# Shaping an antibody Fv against a helical face of an aminotransferase

The surface covered by this antibody Fv lies on an aminotransferase from Betaproteobacteria. It is mostly helical, with a short stretch of loop, and mixes charged side chains with hydrophobic ones. All structures and effects on binding described here are computed by a structure prediction model, not measured in a laboratory.

Target sequence, possibly a single domain of the enzyme: MDLRLLAPRERHALIFARFDALVPGQTLELVNDHDPKPLRHQLEDRAPAAFVWSYLDAGPETWRVRIAKCAAGVTAKVGDSCCSGGACCG

Starting Fv: VH: EVQLLESGGGLVQPGGSLRLSCAVSGITFSSLTINWVRQAPGKGLEWIGIILSIGYTLYATWAKGRFTISRDNSKNTVYLQMNSLRAEDTAVYYCARPSEESDSPFTLDLWGQGTLVTVSS VL: DIQMTQSPSSVSASVGDRVTITCQSSPSSGELYVSWYQQKPGKAPKLLIYEADKLDSGVPSRFSGSGSGTDFTLTISSLQPEDFATYYCGGAATSSTSATFGGGTKVEIK

Co-folded model of the target and the binder:
């Protein structure tokens, strides 16, 4: 999903709608002209520990982010993966 | 100069269907976001849903499954398809566009005149 | 979906009075974008205030908005005869995929 092609007022509603529609284990990919830090914080507030945020491209001109939705009962860990119960999930 | 005009309202039986139109003039339609809002007689405003410039739709929880928003960029028109209509769906239906001054697609600065839908036996 | 509770449901006031209308939202994640609308009988709503406290173009300065979090206020500093109308708040959070209106406040001029 290329945010550069969307009017600013449409971006957040679309991103959150697409995230909510993800089946756990599926991913959403965003492309932007700057680091979307405010969006990341809003998503963390809305769905704490329920997704993994990975930079596929970290600028300076093009920022590409992958958001992966964790399965129910699975939490995001530092290191860009979802973990279910056991050794890798706390 | 930008104008929104709803049409297609009228009398319909319970359980019936009706399609409303929102004709847009005075602006490049392909970049435009449109909301639908209704108002039952003597009652308040009720948000129905939104269609984004790329055609993605979002709905109030109560509207999902019965109401569908679509757009035809070649006709500069947004549609509201209403199915399984009930007496409680009797209302004036408005289309409206977001303010260009706000970062919210839900802050509505231009509204059509409305079209009346009456659901009655 | 966010709920917006608007109060009072009606108010009767004289020309020159200060009128205050409130909206309270249900809890939501993210910052709430609140707008205020005026509607006269037989007419579509008109936007007055956006983003809680910003006046829309052409709106008289006697109208003002304030608030944050879950509590928001529309104030008419000196009521005029043309301000007889019903007023609605509308709300959506920055992370919302939906919007909601308050129940409305009818302002009647004595």
């Amino acid at each position: 999903m290329d945010l550069r092609l969307l009017a600013p007022r449409e971006r957040h509603a679309l991103i959150f709608a697409r995230f909510d529609a993800l089946v756990p284990g599926q991913t959403l990919e965003l492309v932007n002209d700057h680091d979307p830090k405010p969006l990341r914080h809003q998503l963390e507030d809305r769905a704490p520990a329920a997704f993994v945020w990975s930079y596929l491209d970290a600028g300076p001109e093009t920022w590409r982010v992958r958001i992966a939705k964790c399965a129910a009962g699975v939490t995001a860990k530092v290191g860009d993966s979802c973990c279910s119960g056991g050794a890798c999930c706390g | 100069e930008v104008q929104l005009l709803e049409s297609g309202g009228g009398l319909v039986q319970p359980g019936g269907s009706l399609r409303l139109s929102c004709a847009v003039s005075g602006i490049t339609f392909s970049s435009l976001t449109i909301n639908w809002v209704r108002q039952a007689p003597g009652k308040g405003l009720e948000w129905i849903g939104i269609i984004l410039s790329i055609g993605y739709t979002l709905y109030a929880t109560w509207a999902k499954g019965r109401f569908t928003i679509s757009r035809d960029n070649s006709k500069n028109t947004v549609y509201l398809q209403m199915n399984s209509l009930r007496a409680e769906d009797t209302a004036v239906y408005y289309c409206a566009r977001p303010s260009e001054e706000s970062d919210s697609p839900f802050t509505l600065d231009l509204w059509g005149q409305g079209t009346l839908v009456t659901v009655s036996s | 979906d966010i709920q917006m509770t608007q109060s009072p449901s009606s108010v009767s006031a004289s020309v020159g009075d200060r009128v205050t209308i409130t909206c309270q939202s249900s809890p939501s994640s993210g910052e709430l974008y609140v707008s205020w609308y005026q509607q006269k009988p037989g007419k579509a709503p008109k936007l007055l205030i956006y983003e809680a406290d910003k006046l829309d173009s052409g709106v008289p300065s006697r109208f003002s908005g304030s608030g944050s979090g879950t509590d928001f206020t529309l104030t008419i500093s000196s009521l005029q005869p043309e301000d007889f109308a019903t007023y609605y708040c509308g709300g959506a959070a920055t992370s919302s995929t939906s919007a909601t209106f308050g129940g409305g406040t009818k302002v009647e001029i004595k």

Binder residues carry the prefix H: (heavy chain) or L: (light chain) and are numbered sequentially along each chain. Residues without a prefix, such as leucine L14, belong to the target. Each variant is built from and compared with the reference, the best design so far.

## H:L58I/L:S95T

H:L58 in CDR-H2 rests against A17, and L:S95 in CDR-L3 against F16. Replacing both is predicted to be beneficial, and this variant becomes the reference.

H:I58 covers A13 as well as A17. L:T95 keeps F16, reaches Q42 and R46, and makes a backbone hydrogen bond to R46. Both new side chains branch at the beta carbon, which may fill space near the backbone, although their contributions cannot be separated.

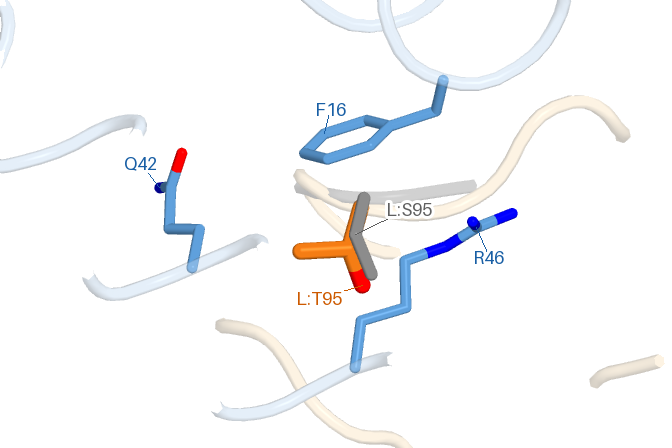
L:S95T beside F16, Q42 and R46, with the old side chain gray, the new one orange and target residues blue. In every panel, a dashed line is a polar contact in that particular model; the text follows the consensus of the predictions, so the two can differ.

## H:P98A/L:S29T

H:P98 in CDR-H3 lies against R9, while L:S29 in CDR-L1 only grazes R46. The pair is predicted to be beneficial and is carried forward as the new reference.

L:T29 now meets D45 and R46, plausibly helped by its added methyl group. H:A98 largely releases R9, but H:T33 and the backbone of H:S31 form hydrogen bonds to that arginine, and H:T33 settles against E10. Removing the proline may let the heavy-chain loops rearrange.

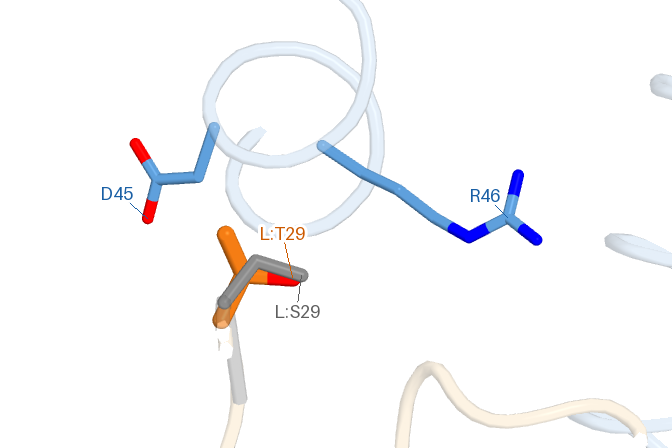
L:S29T with target residues D45 and R46.

## H:L52Y/H:S102D

H:L52 in CDR-H2 sits against E10 and L14; H:S102 in CDR-H3 brushes R9. This combination is predicted to be strongly deleterious, so the reference stands.

The model cannot place the variant reliably, leaving no contacts to interpret. Tyrosine may be too bulky for the leucine's space, but the aspartate could also be responsible.

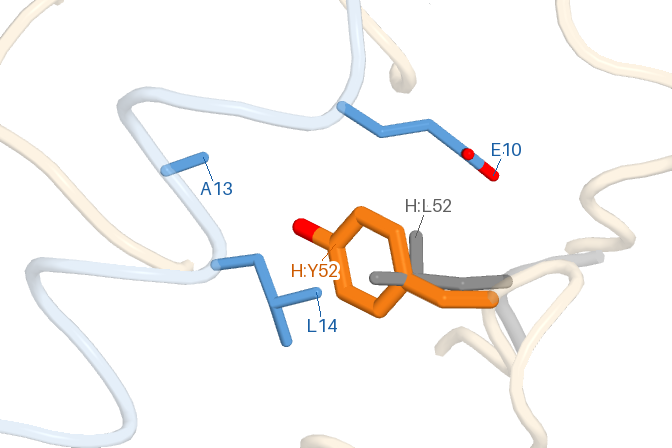
H:L52Y with E10, A13 and L14.

## H:L32V/L:S96R

Both original residues are peripheral: H:L32 in CDR-H1 skims R9 and E10, and L:S96 skims A13. Their replacement is predicted to be severely deleterious and is discarded.

H:V32 has no consistent target contact, and L:R96 only grazes R46. L:E31 gains a hydrogen bond to Q42 and L:T94 meets H12 and A13, but L:T29 loses D45 and R46, and L:T95 loses its side-on contact with R46. Repulsion between the arginines may shift the light chain.

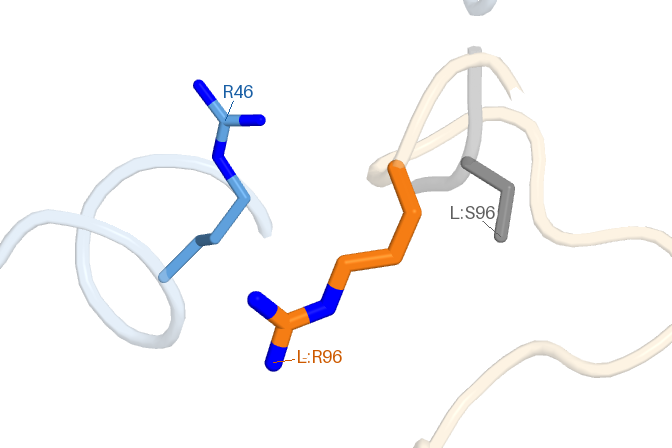
L:S96R and target residue R46.

## H:T33K/L:T94H

H:T33 in CDR-H1 hydrogen-bonds to R9 and E10, whereas L:T94 in CDR-L3 lightly contacts H12, F16 and Q42. A strongly deleterious effect is predicted, and neither replacement is kept.

No dependable binding orientation emerges. Lysine might seem a natural partner for E10, but it is much longer than threonine and would bring positive charge near R9. The histidine's share is unknown.

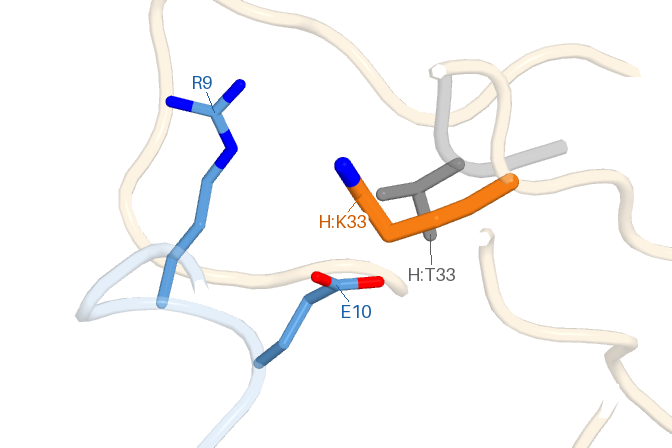
H:T33K with R9 and E10.

## L:T29D/L:T94W

L:T29 lies against D45 and R46, and L:T94 sits loosely near H12, F16 and Q42. The variant is predicted to be deleterious, leaving the reference unchanged.

L:W94 hydrogen-bonds to H12 and presses against H12 and Q42. However, L:D29 retains only a faint contact with R46, and L:T95 no longer leans on that arginine. Neighbouring D45 may repel the new carboxylate, outweighing whatever the tryptophan adds.

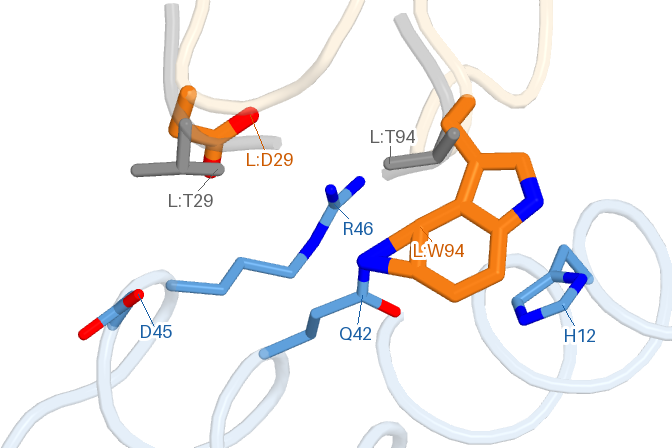
L:T94W and L:T29D with H12, Q42, D45 and R46.

## H:I54F/L:T97R

H:I54 in CDR-H2 contacts L6 in the target's loop, and L:T97 in CDR-L3 covers F16 and A17. Together the replacements are predicted to be highly deleterious, and they are dropped.

The modelled placement is too uncertain to read. A long, charged arginine seems poorly suited to the nonpolar F16/A17 patch, though the phenylalanine may also crowd L6.

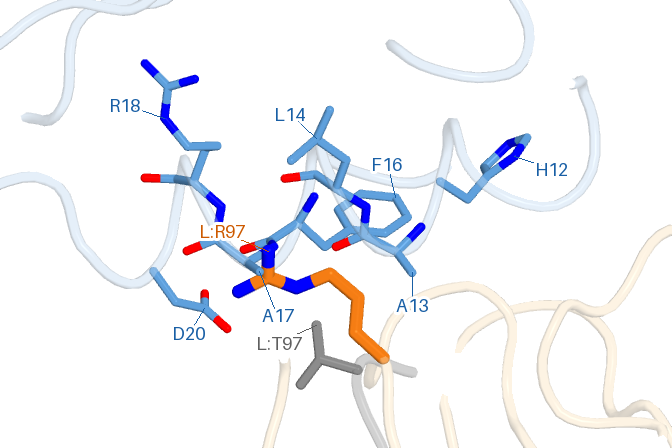
L:T97R, overlaid on the reference's pose, with H12, A13, L14, F16, A17, R18 and D20.

## H:I54K/L:T94K

Lysines take the places of H:I54, which touches L6, and L:T94, which skirts H12, F16 and Q42. The result is predicted to be deleterious; the reference remains.

H:K54 still contacts L6, and L:K94 lies against H12. Elsewhere, H:Y56 exchanges A17 for L6, H:S31 loses its hydrogen bond to R9, and H:T33 fits less closely against E10. Added positive charge near this arginine-rich surface may unsettle the heavy chain.

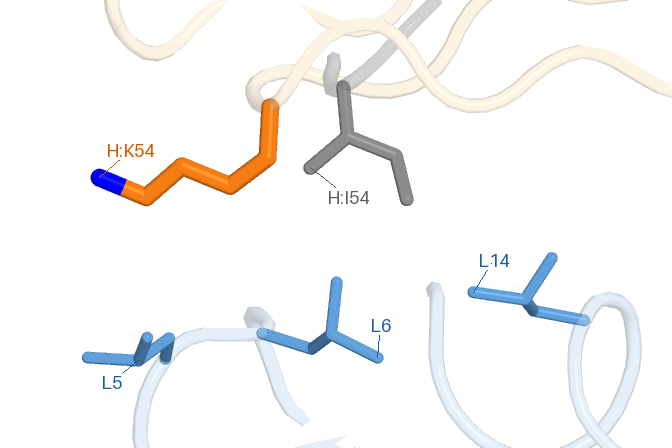
H:I54K with target residues L5, L6 and L14.

## H:P105L/L:T95D

H:P105 in CDR-H3 rests on R9. L:T95 spans F16, Q42 and R46. Changing both is predicted to be strongly deleterious, and the variant is set aside.

H:L105 reaches R9 and E10, but R9 trades its hydrogen bonds with H:S31 and H:T33 for the backbones of H:S99 and H:S102. L:D95 keeps F16 and the backbone bond to R46, yet stops nestling against Q42 and R46. The nearby positive charge apparently does not make aspartate a substitute for threonine's shape.

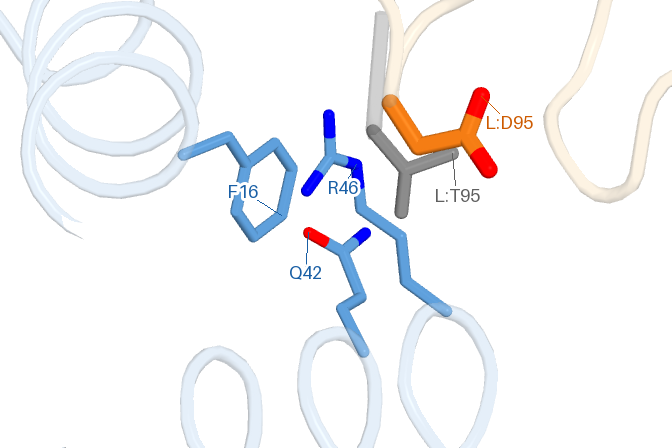
L:T95D with F16, Q42 and R46.

## L:T95Y/L:T97I

Both threonines contact F16; L:T95 also touches Q42 and R46, and L:T97 touches A17. This pair is predicted to be deleterious and is not retained.

L:I97 adds A13. L:Y95 stays against F16 and R46 but loses Q42 and the backbone hydrogen bond, while L:T29 leaves D45 and R46. The ring may prop the light chain away from the surface.

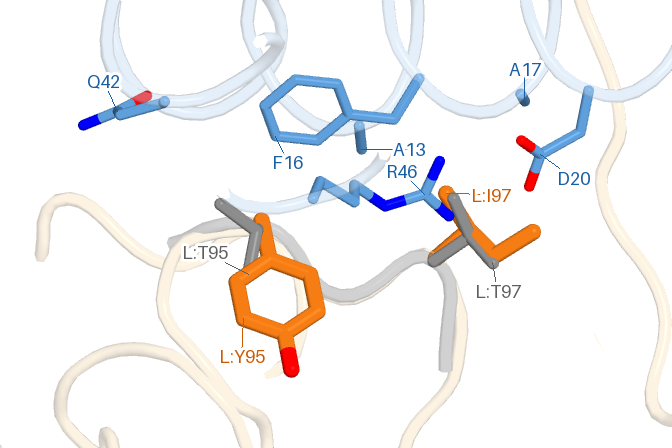
L:T97I and L:T95Y with A13, F16, A17, D20, Q42 and R46.

## H:I58F/L:T29G

H:I58 covers A13 and A17, and L:T29 covers D45 and R46. The reference stays, because these replacements are predicted to be severely deleterious.

Without a side chain, L:G29 makes no lasting contact. H:F58 moves from A13 to L14, while H:L52 loses L14 and H:Y56 loses A17 and R18. The larger ring probably displaces its neighbours, so both chains give up contact surface.

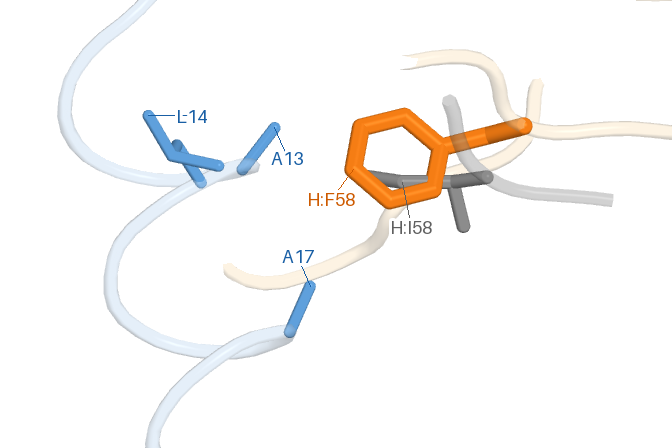
H:I58F with A13, L14 and A17.

## H:T33A/H:S53F

H:T33 and CDR-H2 residue H:S53 both hydrogen-bond to E10, and H:T33 also bonds to R9. Their replacement is predicted to be strongly deleterious and is rejected.

H:A33 scarcely reaches E10, H:F53 keeps only its backbone bond to E10, and H:P105 loses R9. Removing both hydroxyl groups likely leaves the glutamate's carboxylate short of partners.

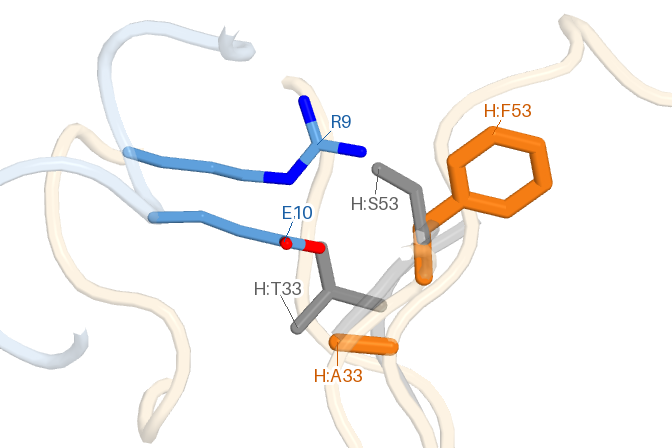
H:S53F and H:T33A with R9 and E10.

## H:L52T/H:Y56V

In CDR-H2, H:L52 touches E10 and L14, and H:Y56 stretches across L14, A17 and R18. A large deleterious effect is predicted, so the reference is retained.

H:T52 reaches only E10, and H:V56 only L14. These shorter side chains seem unable to cover the helix face. Together with the H:L52Y variant, this suggests that leucine is about the right size here.

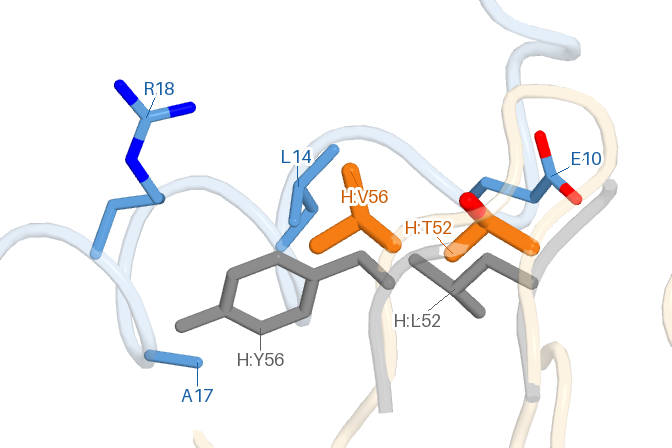
H:Y56V and H:L52T with E10, L14, A17 and R18.

## H:S99L/L:T95F

H:S99 in CDR-H3 grazes R9, while L:T95 contacts F16, Q42 and R46. The variant is predicted to be strongly deleterious and goes no further.

H:L99 still only grazes R9. L:F95 keeps the same neighbours but, like tyrosine, loses the backbone hydrogen bond to R46. An aromatic ring may hold the loop too far out, although the contacts do not fully explain so large an effect.

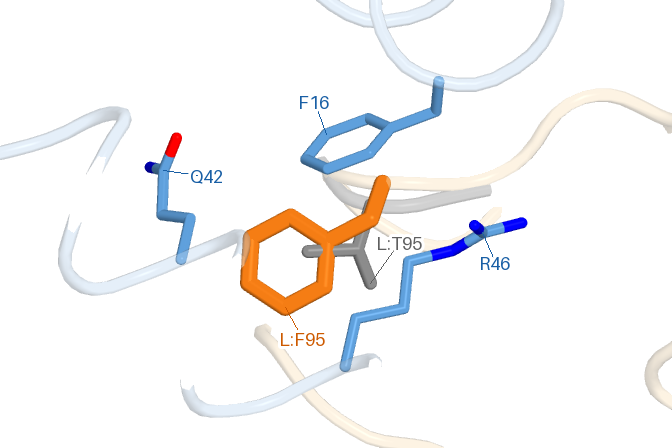
L:T95F with F16, Q42 and R46.

## H:D103E/H:P105F

Within CDR-H3, H:D103 brushes P8 and R9, and H:P105 lies against R9. These replacements are predicted to be deleterious, and the reference holds.

H:E103 remains peripheral. H:F105 contacts A13 and forms a backbone-to-backbone hydrogen bond with R9, but L:T29 loses D45 and R46. As with leucine, a larger residue at H:105 accompanies losses elsewhere, perhaps by shifting the Fv.

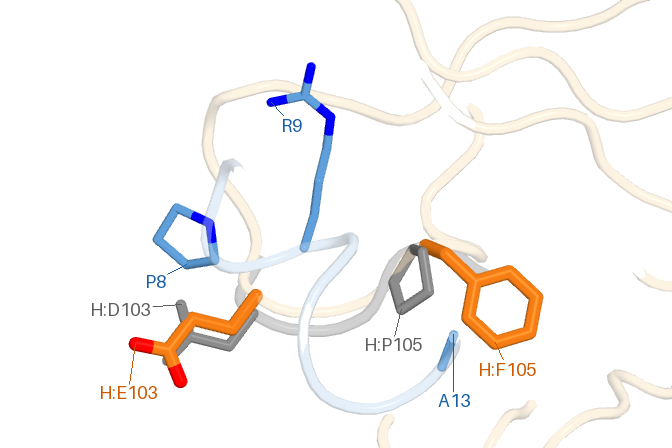
H:P105F and H:D103E with P8, R9 and A13.

## The resulting design

The best design is the second variant, carrying H:L58I/H:P98A/L:S29T/L:S95T. It is predicted to be far better than the starting Fv, with moderate confidence in its modelled interface.

Final sequence: VH: EVQLLESGGGLVQPGGSLRLSCAVSGITFSSLTINWVRQAPGKGLEWIGIILSIGYTIYATWAKGRFTISRDNSKNTVYLQMNSLRAEDTAVYYCARASEESDSPFTLDLWGQGTLVTVSS VL: DIQMTQSPSSVSASVGDRVTITCQSSPSTGELYVSWYQQKPGKAPKLLIYEADKLDSGVPSRFSGSGSGTDFTLTISSLQPEDFATYYCGGAATTSTSATFGGGTKVEIK

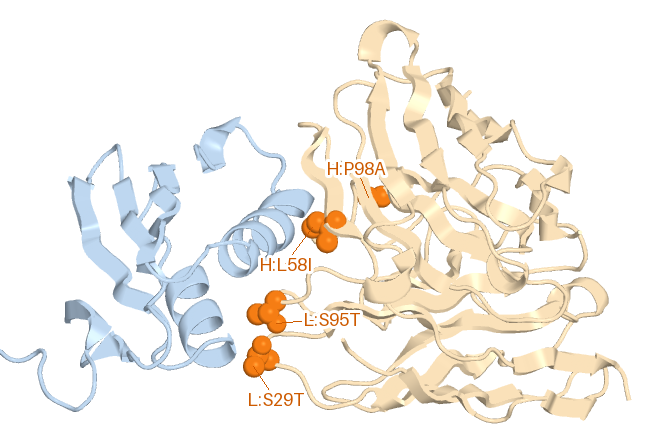
The whole final complex, with the target pale blue, the binder pale orange and side chains that differ from the start as orange spheres.

## What the target wants from a binder

Replacements were always paired, so preferences at single positions are inferences. At R9 and E10, the predictions favor small hydroxyl residues, H:T33 and H:S53, supported by the H:S31 backbone and compact H:P105, with alanine at H:98.

Across L6, A13, L14, A17 and R18, they favor medium aliphatic side chains at H:52, H:54 and H:58, with the broad ring of H:Y56 alongside. From F16 to Q42, D45 and R46, they favor threonines at L:29, L:95 and L:97, keeping the L:95 backbone within hydrogen-bonding reach of R46.

The predictions disfavor new aromatic rings at these snug positions, added charges chosen by their nearest partner alone, and shortening H:L52, H:Y56 or L:T29. A new contact appears worthwhile only when the rest of the interface stays in place.